# Swapping side chains on a nanobody against a Uma2 family endonuclease

An arginine stands on a loop of the target, a Uma2 family endonuclease from a Chloroflexota bacterium, and the starting nanobody surrounds it with acidic side chains and a tryptophan. The rest of the site takes in a helix, several strands and the neighbouring loop residues. All structures and outcomes here are computed, and none has been checked by experiment.

Target sequence: MPDVAFISKARQPEPSHEAHNPNAPDLAVEVLSPSDDPGDLRIKVTNYLAAGTVVWVVDPDKKVVEIHAPGKRADRLGMKETISGGDVLPGFALAVKEVFPG

Starting nanobody: QVQLQESGGGLVQAGGSLRLSCAASGSISSFFLMDWDRQAPGKQRELVATIFSGGVITYADSVKGRFTISRDNAKNTVYLQMNSLKPEDTAVYYCNARLEILGGPEDEYWGQGTQVTVSS

Residues are numbered sequentially along each chain, without an antibody numbering scheme. Each step makes one or more swaps in the reference, the best design so far, and is compared with it.

## Step 1: Leu102Gly

The binder's Leu102, in CDR3, rests against the target's strand residues Leu32, Val57 and Glu66. With glycine in its place, the design is predicted to bind worse.

The model no longer places the nanobody with confidence, so there are no new contacts to read. Glycine has no side chain to cover this largely hydrophobic patch and also loosens the loop, and either could explain the loss.

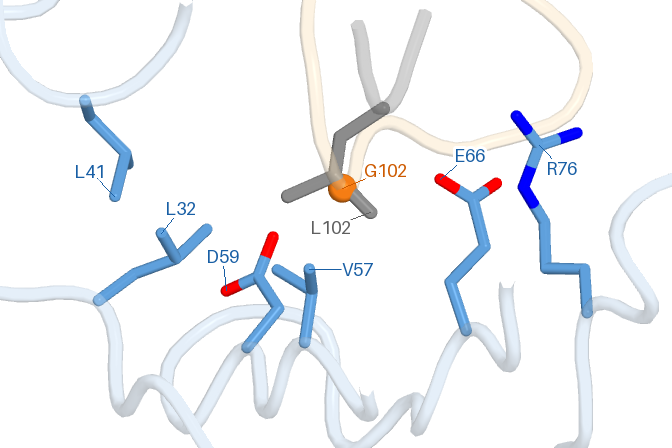
Leu102Gly near the target's Leu32, Val57 and Glu66, with the old side chain in gray, the new residue in orange and target residues in blue. Throughout, dashed lines are the polar contacts of just the one model drawn; the text counts only contacts that most of the models share.

## Step 2: Asp35Ile

Asp35, in the binder's CDR1, forms a salt bridge with the loop arginine, the target's Arg73. The isoleucine variant comes out behind in the prediction.

Its binding geometry is uncertain. Isoleucine offers neither charge nor hydrogen bonds, so it probably leaves the arginine less well compensated, even with the binder's Asp37 and Glu108 still present.

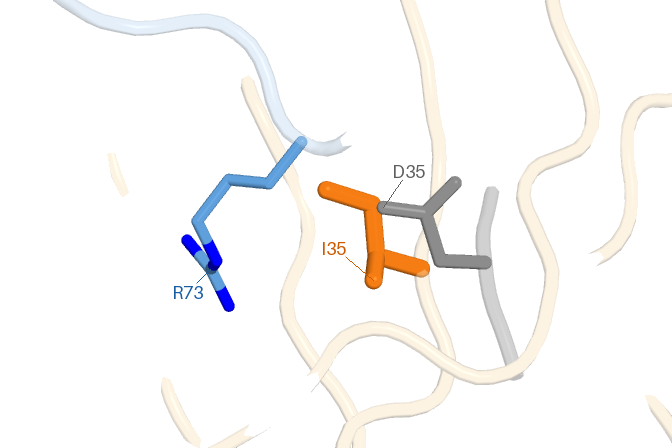
Asp35Ile beside the target's Arg73.

## Step 3: Phe32Tyr/Arg98His

The binder's Phe32, in CDR1, lies against the target's Arg42 and His68, while Arg98, in CDR3, pairs with the target's Glu66. Swapping both gives a design predicted to bind worse.

No reliable arrangement of the complex emerges. Tyrosine adds a hydroxyl to a packed ring, and histidine is shorter than arginine and mostly uncharged, but this step cannot separate their effects.

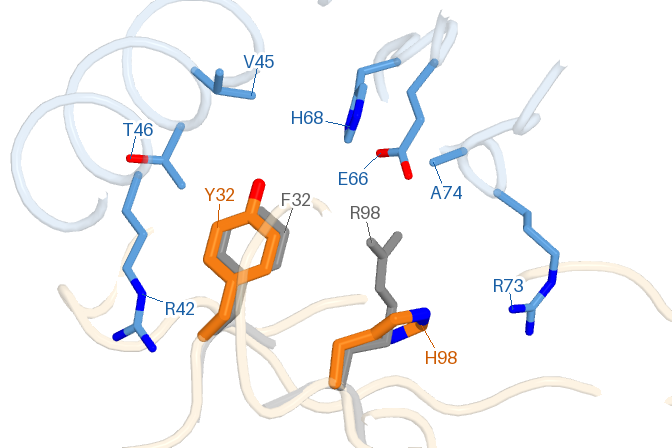
Phe32Tyr/Arg98His among target residues including Arg42, Glu66 and His68.

## Step 4: Arg98His/Glu100Asp

Histidine again replaces the binder's Arg98, partner of the target's Glu66. This time it comes with a shortening of CDR3's Glu100, which only grazes the target's Arg42. The prediction puts this pair behind the reference.

The nanobody's placement is again doubtful. Histidine is common to both double swaps, but it has not been tried alone and cannot be assigned the blame.

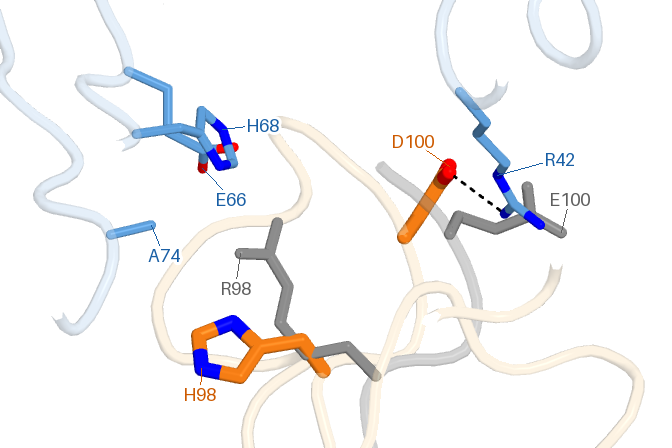
Arg98His/Glu100Asp with the target's Arg42, Glu66 and His68.

## Step 5: Thr58Tyr/Ile101Trp

The binder's Thr58, in CDR2, sits at the edge of contact with the target's Gly71. Ile101, in CDR3, nestles against Leu41, Arg42 and Val45 of the target helix. With large aromatics at both positions, the design is predicted to bind far worse.

The model finds no convincing fit. Tryptophan may crowd the space that isoleucine fills, though the tyrosine could also contribute.

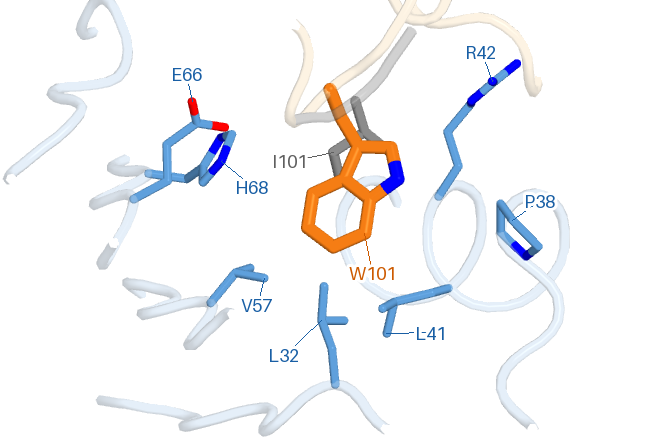
Ile101Trp among target residues including Leu41, Arg42 and His68.

## Step 6: Phe32Tyr

Now the binder's Phe32, which leans on the target's Arg42 and His68, becomes tyrosine on its own. This design comes out behind in the prediction.

The hydroxyl alone is enough to leave the modelled complex uncertain, perhaps because it lands where it has no good hydrogen-bond partner. This swap could therefore account for the loss in step 3.

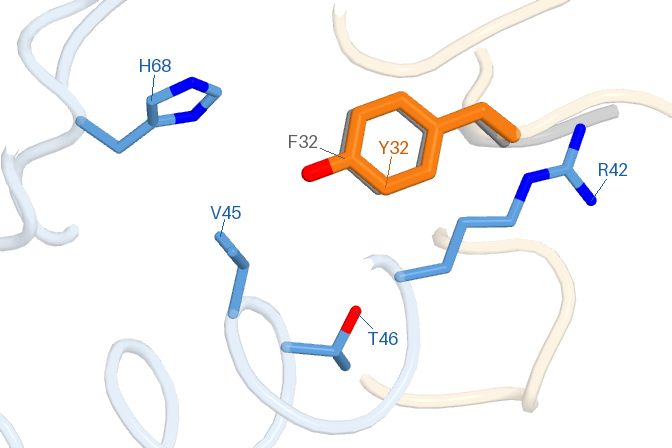
Phe32Tyr near the target's Arg42, Val45, Thr46 and His68.

## Step 7: Arg98Asp

Aspartate reverses the charge of the binder's Arg98, which forms a salt bridge with the target's Glu66. Predicted binding is worse.

No dependable structure shows where the aspartate goes. A likely cause is repulsion from Glu66, since an attractive pair has become a pair of like charges.

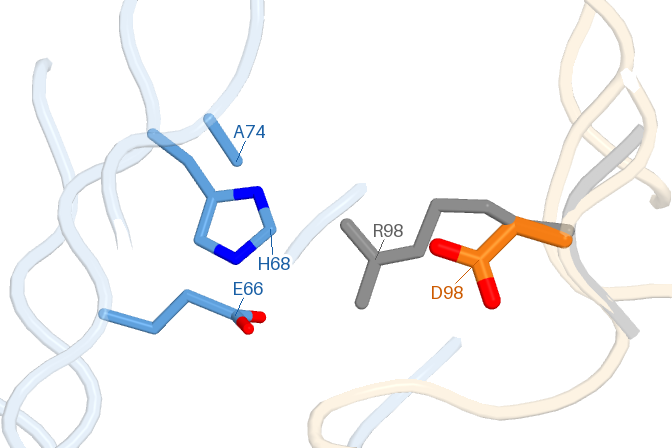
Arg98Asp near the target's Glu66, His68 and Ala74.

## Step 8: Arg98Ser

The binder's Arg98 now gives up its pairing with the target's Glu66 for a small, neutral serine. The design comes out level in the prediction, and the reference stays.

Ser98 makes no lasting contact with the target, but the backbone of the binder's Leu102 gains a hydrogen bond to Glu66. The salt bridge thus appears dispensable, possibly because the backbone compensates. This suggests that aspartate's problem is the charge it adds, more than the bridge it removes.

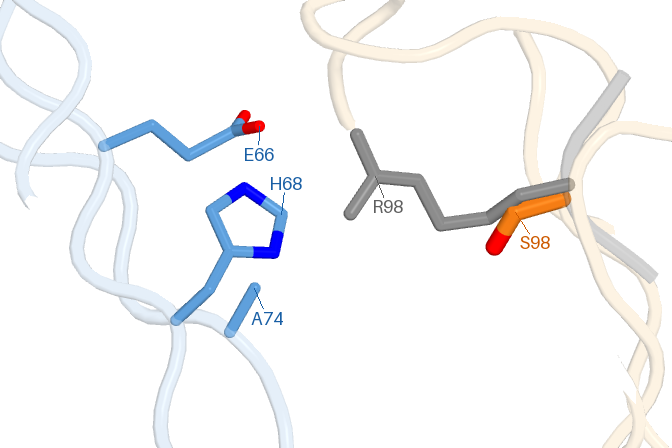
Arg98Ser near the target's Glu66, His68 and Ala74.

## Step 9: Phe32Trp

Tryptophan replaces the binder's Phe32 against the target's Arg42 and His68. Predicted binding is about the same, so the swap is not kept.

Trp32 retains those contacts, reaches the target's Val45 and hydrogen-bonds to Thr46. There is room for a larger ring, so tyrosine's trouble probably lies in where its polar group points. The added contacts bring no net gain.

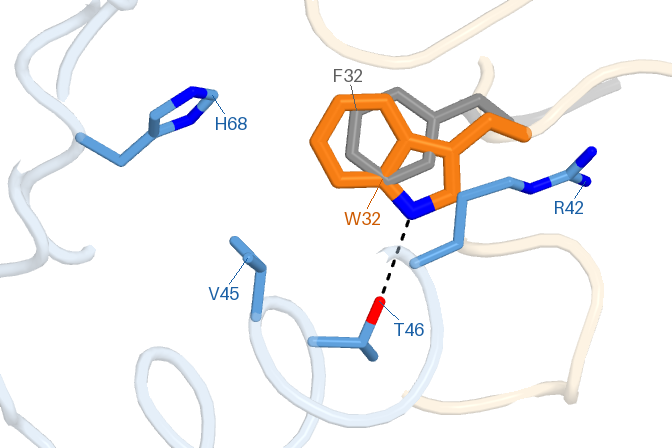
Phe32Trp with the target's Arg42, Val45, Thr46 and His68.

## Step 10: Ile101Ala

The binder's Ile101, set against the target's Leu41, Arg42 and Val45, shrinks to alanine. The variant falls far behind in the prediction.

The model cannot settle on a way to dock it. A lone methyl group probably leaves a hydrophobic gap against the helix. Together with step 5, this hints that the spot needs a close fit, although only alanine has been tried alone.

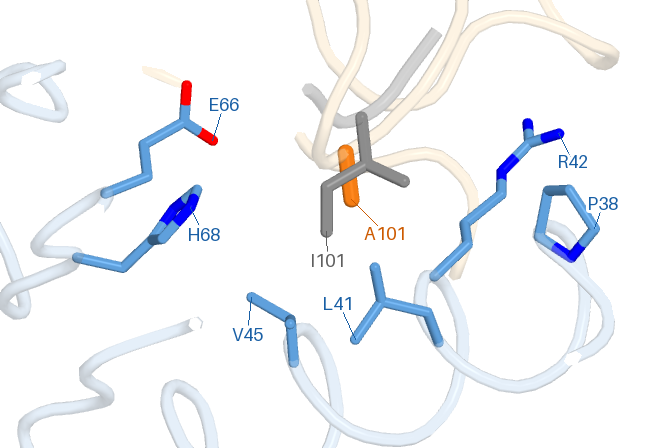
Ile101Ala among target residues including Leu41, Arg42 and Val45.

## Step 11: Tyr59Thr

Tyr59, in the binder's CDR2, only brushes the target's Gly71. Swapping it for threonine leaves predicted binding essentially unchanged, and the reference keeps its tyrosine.

Thr59 is just as marginal to the interface, which suggests that the ring contributes little to it.

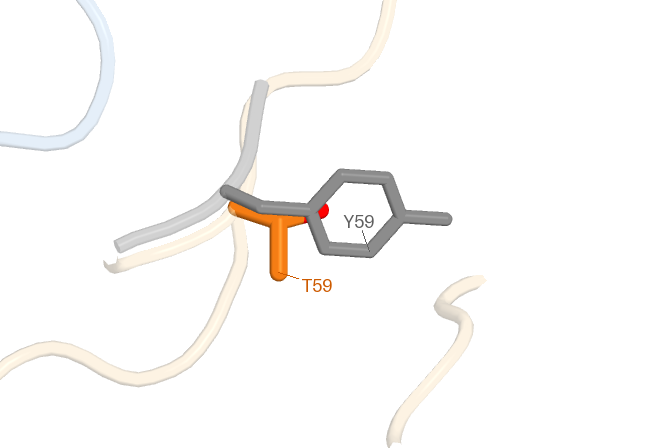
Tyr59Thr, with no target residue close enough to be drawn.

## Step 12: Thr58Asp

The binder's Thr58, in faint contact with the target's Gly71, becomes aspartate. The design is predicted to bind better and becomes the reference.

Asp58 packs against the target's Pro70 and hydrogen-bonds to the backbone of Gly71. Elsewhere, the backbone of the binder's Gly103 gains a hydrogen bond to the target's Arg76. A short carboxylate is a good acceptor for an exposed backbone NH, so it plausibly secures this loop better than threonine does.

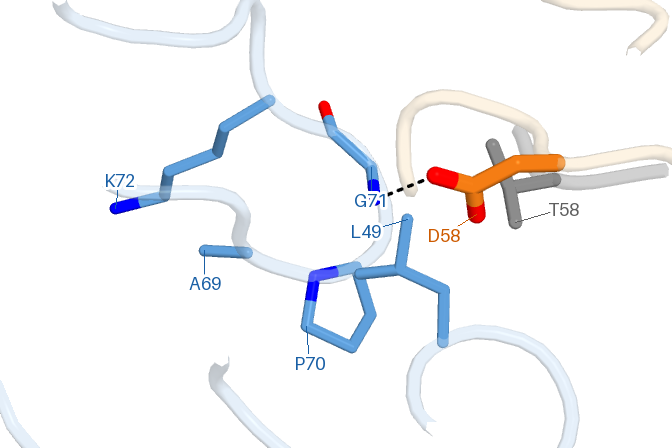
Thr58Asp beside target residues including Pro70, Gly71 and Lys72.

## Step 13: Ser30Asp/Gly104Asn

The binder's Ser30, in CDR1, hydrogen-bonds through its backbone to the target's Arg42, and Gly104, in CDR3, just reaches the target's Arg76. Swapping both puts the design behind the new reference in the prediction.

Asp30 keeps the backbone bond, while Asn104 lies loosely by the target's Lys62. A hydrogen bond from the binder's Leu102 backbone to Arg76 disappears. Losing a flexible glycine may reshape CDR3, but neither swap is isolated.

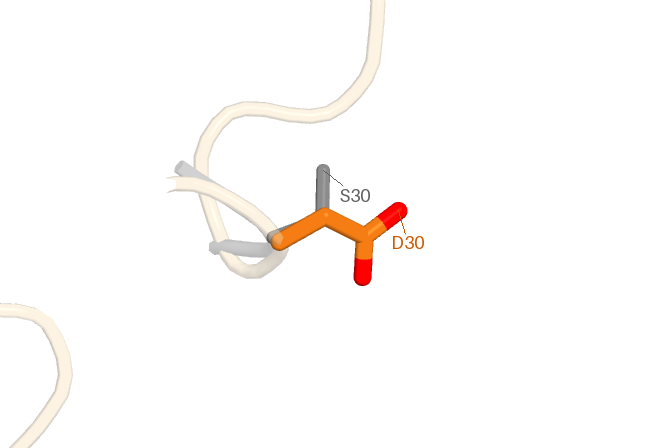
Ser30Asp, with no target residue near enough to be shown.

## Step 14: Gly54Thr

Gly54, in the binder's CDR2, has no consistent contact with the target. With threonine there, the design comes out ahead in the prediction and takes over as the reference, carrying Asp58 with it.

Thr54 packs against the target helix at Arg42, Ile43 and Thr46, and hydrogen-bonds to Thr46. The binder's Ser53 gains a hydrogen bond to Arg42, while Ile101 stops packing on that arginine. With both a methyl and a hydroxyl, threonine seems well matched to this partly polar surface.

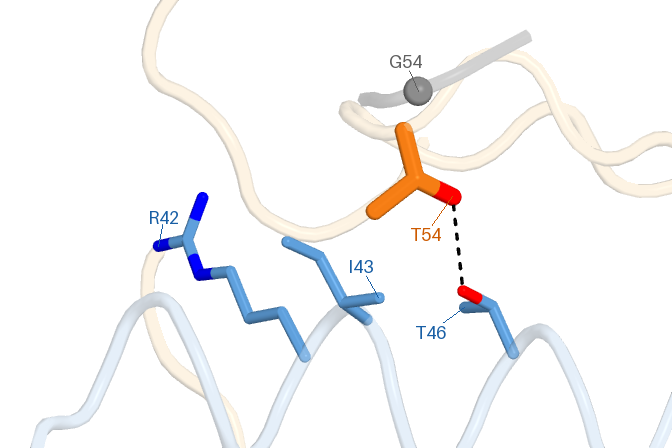
Gly54Thr against the target's Arg42, Ile43 and Thr46.

## Step 15: Leu33Ser/Leu99Lys

The binder's Leu33, in CDR1, makes no regular contact with the target, and Leu99, in CDR3, hydrogen-bonds to the target's Arg42 through its backbone. The double swap is predicted to bind better, and both changes join the reference.

Ser33 still has no steady partner, and Lys99 keeps the same backbone bond. The contacts do not explain the gain, and neither swap can be credited alone.

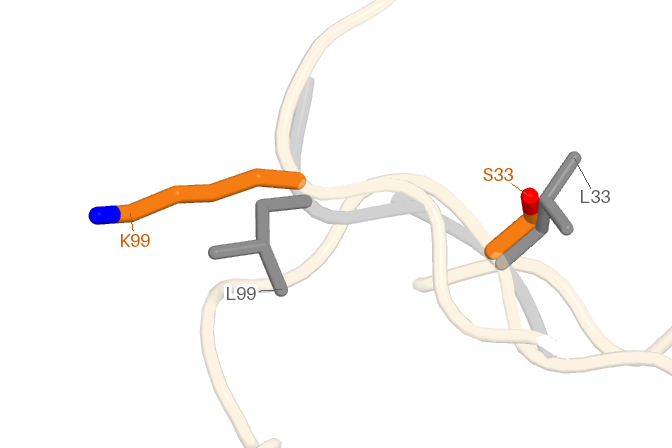
Leu33Ser/Leu99Lys, with no target residue within drawing range.

## Step 16: Phe52Asp

The binder's Phe52, in CDR2, covers Thr46 and Leu49 on the target helix. Aspartate here is predicted to bind far worse, so the phenylalanine stays.

The modelled complex loses its well-defined arrangement. The swap removes a broad nonpolar surface and puts a charge next to a leucine, where shedding water is probably costly.

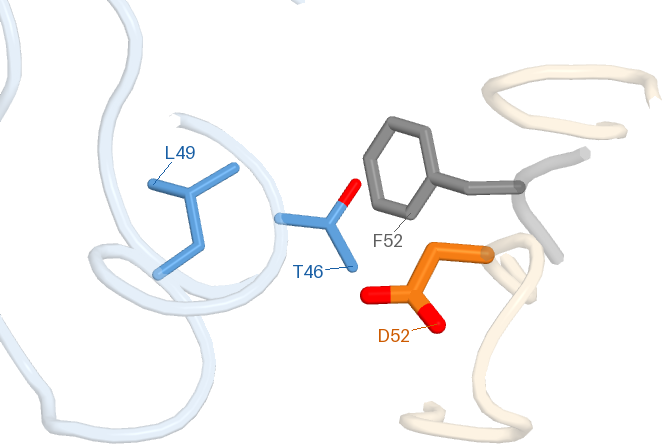
Phe52Asp beside the target's Thr46 and Leu49.

## The resulting design

The best design is the reference from step 15, carrying Leu33Ser/Gly54Thr/Thr58Asp/Leu99Lys. It is predicted to bind far better than the starting nanobody, and its interface is modelled with confidence.

Final nanobody: QVQLQESGGGLVQAGGSLRLSCAASGSISSFFSMDWDRQAPGKQRELVATIFSTGVIDYADSVKGRFTISRDNAKNTVYLQMNSLKPEDTAVYYCNARKEILGGPEDEYWGQGTQVTVSS

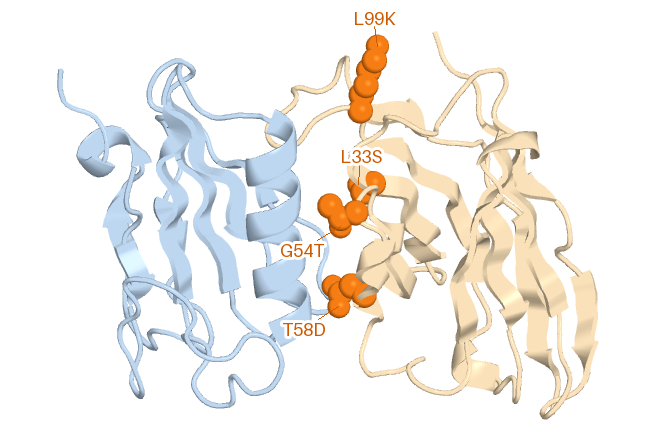
The whole final complex, with the target in pale blue, the binder in pale orange and the side chains that differ from the start as orange spheres.

## What this target wants from a binder

The predictions favor hydrophobic cover for the target's helix and strands: the binder's Phe52 on Thr46 and Leu49, Ile101 on Leu41 and Val45, and Leu102 on Leu32 and Val57. Binder position 32 takes phenylalanine or tryptophan against the target's Arg42 and His68.

They also favor an acid at binder position 35 facing the target's Arg73, which Asp37 and Glu108 engage too, though those are untested. The isolated gains come from giving idle CDR2 positions short polar side chains: Thr54 for the target's helix and Asp58 for its Gly71 backbone. Ser33 and Lys99 are favored as a pair, for reasons that remain unclear.

On the binder, the predictions argue against alanine at 101, glycine at 102, aspartate at 52 or 98, isoleucine at 35 and tyrosine at 32. They leave some freedom at 59, which accepts threonine, and at 98, where serine does about as well as arginine.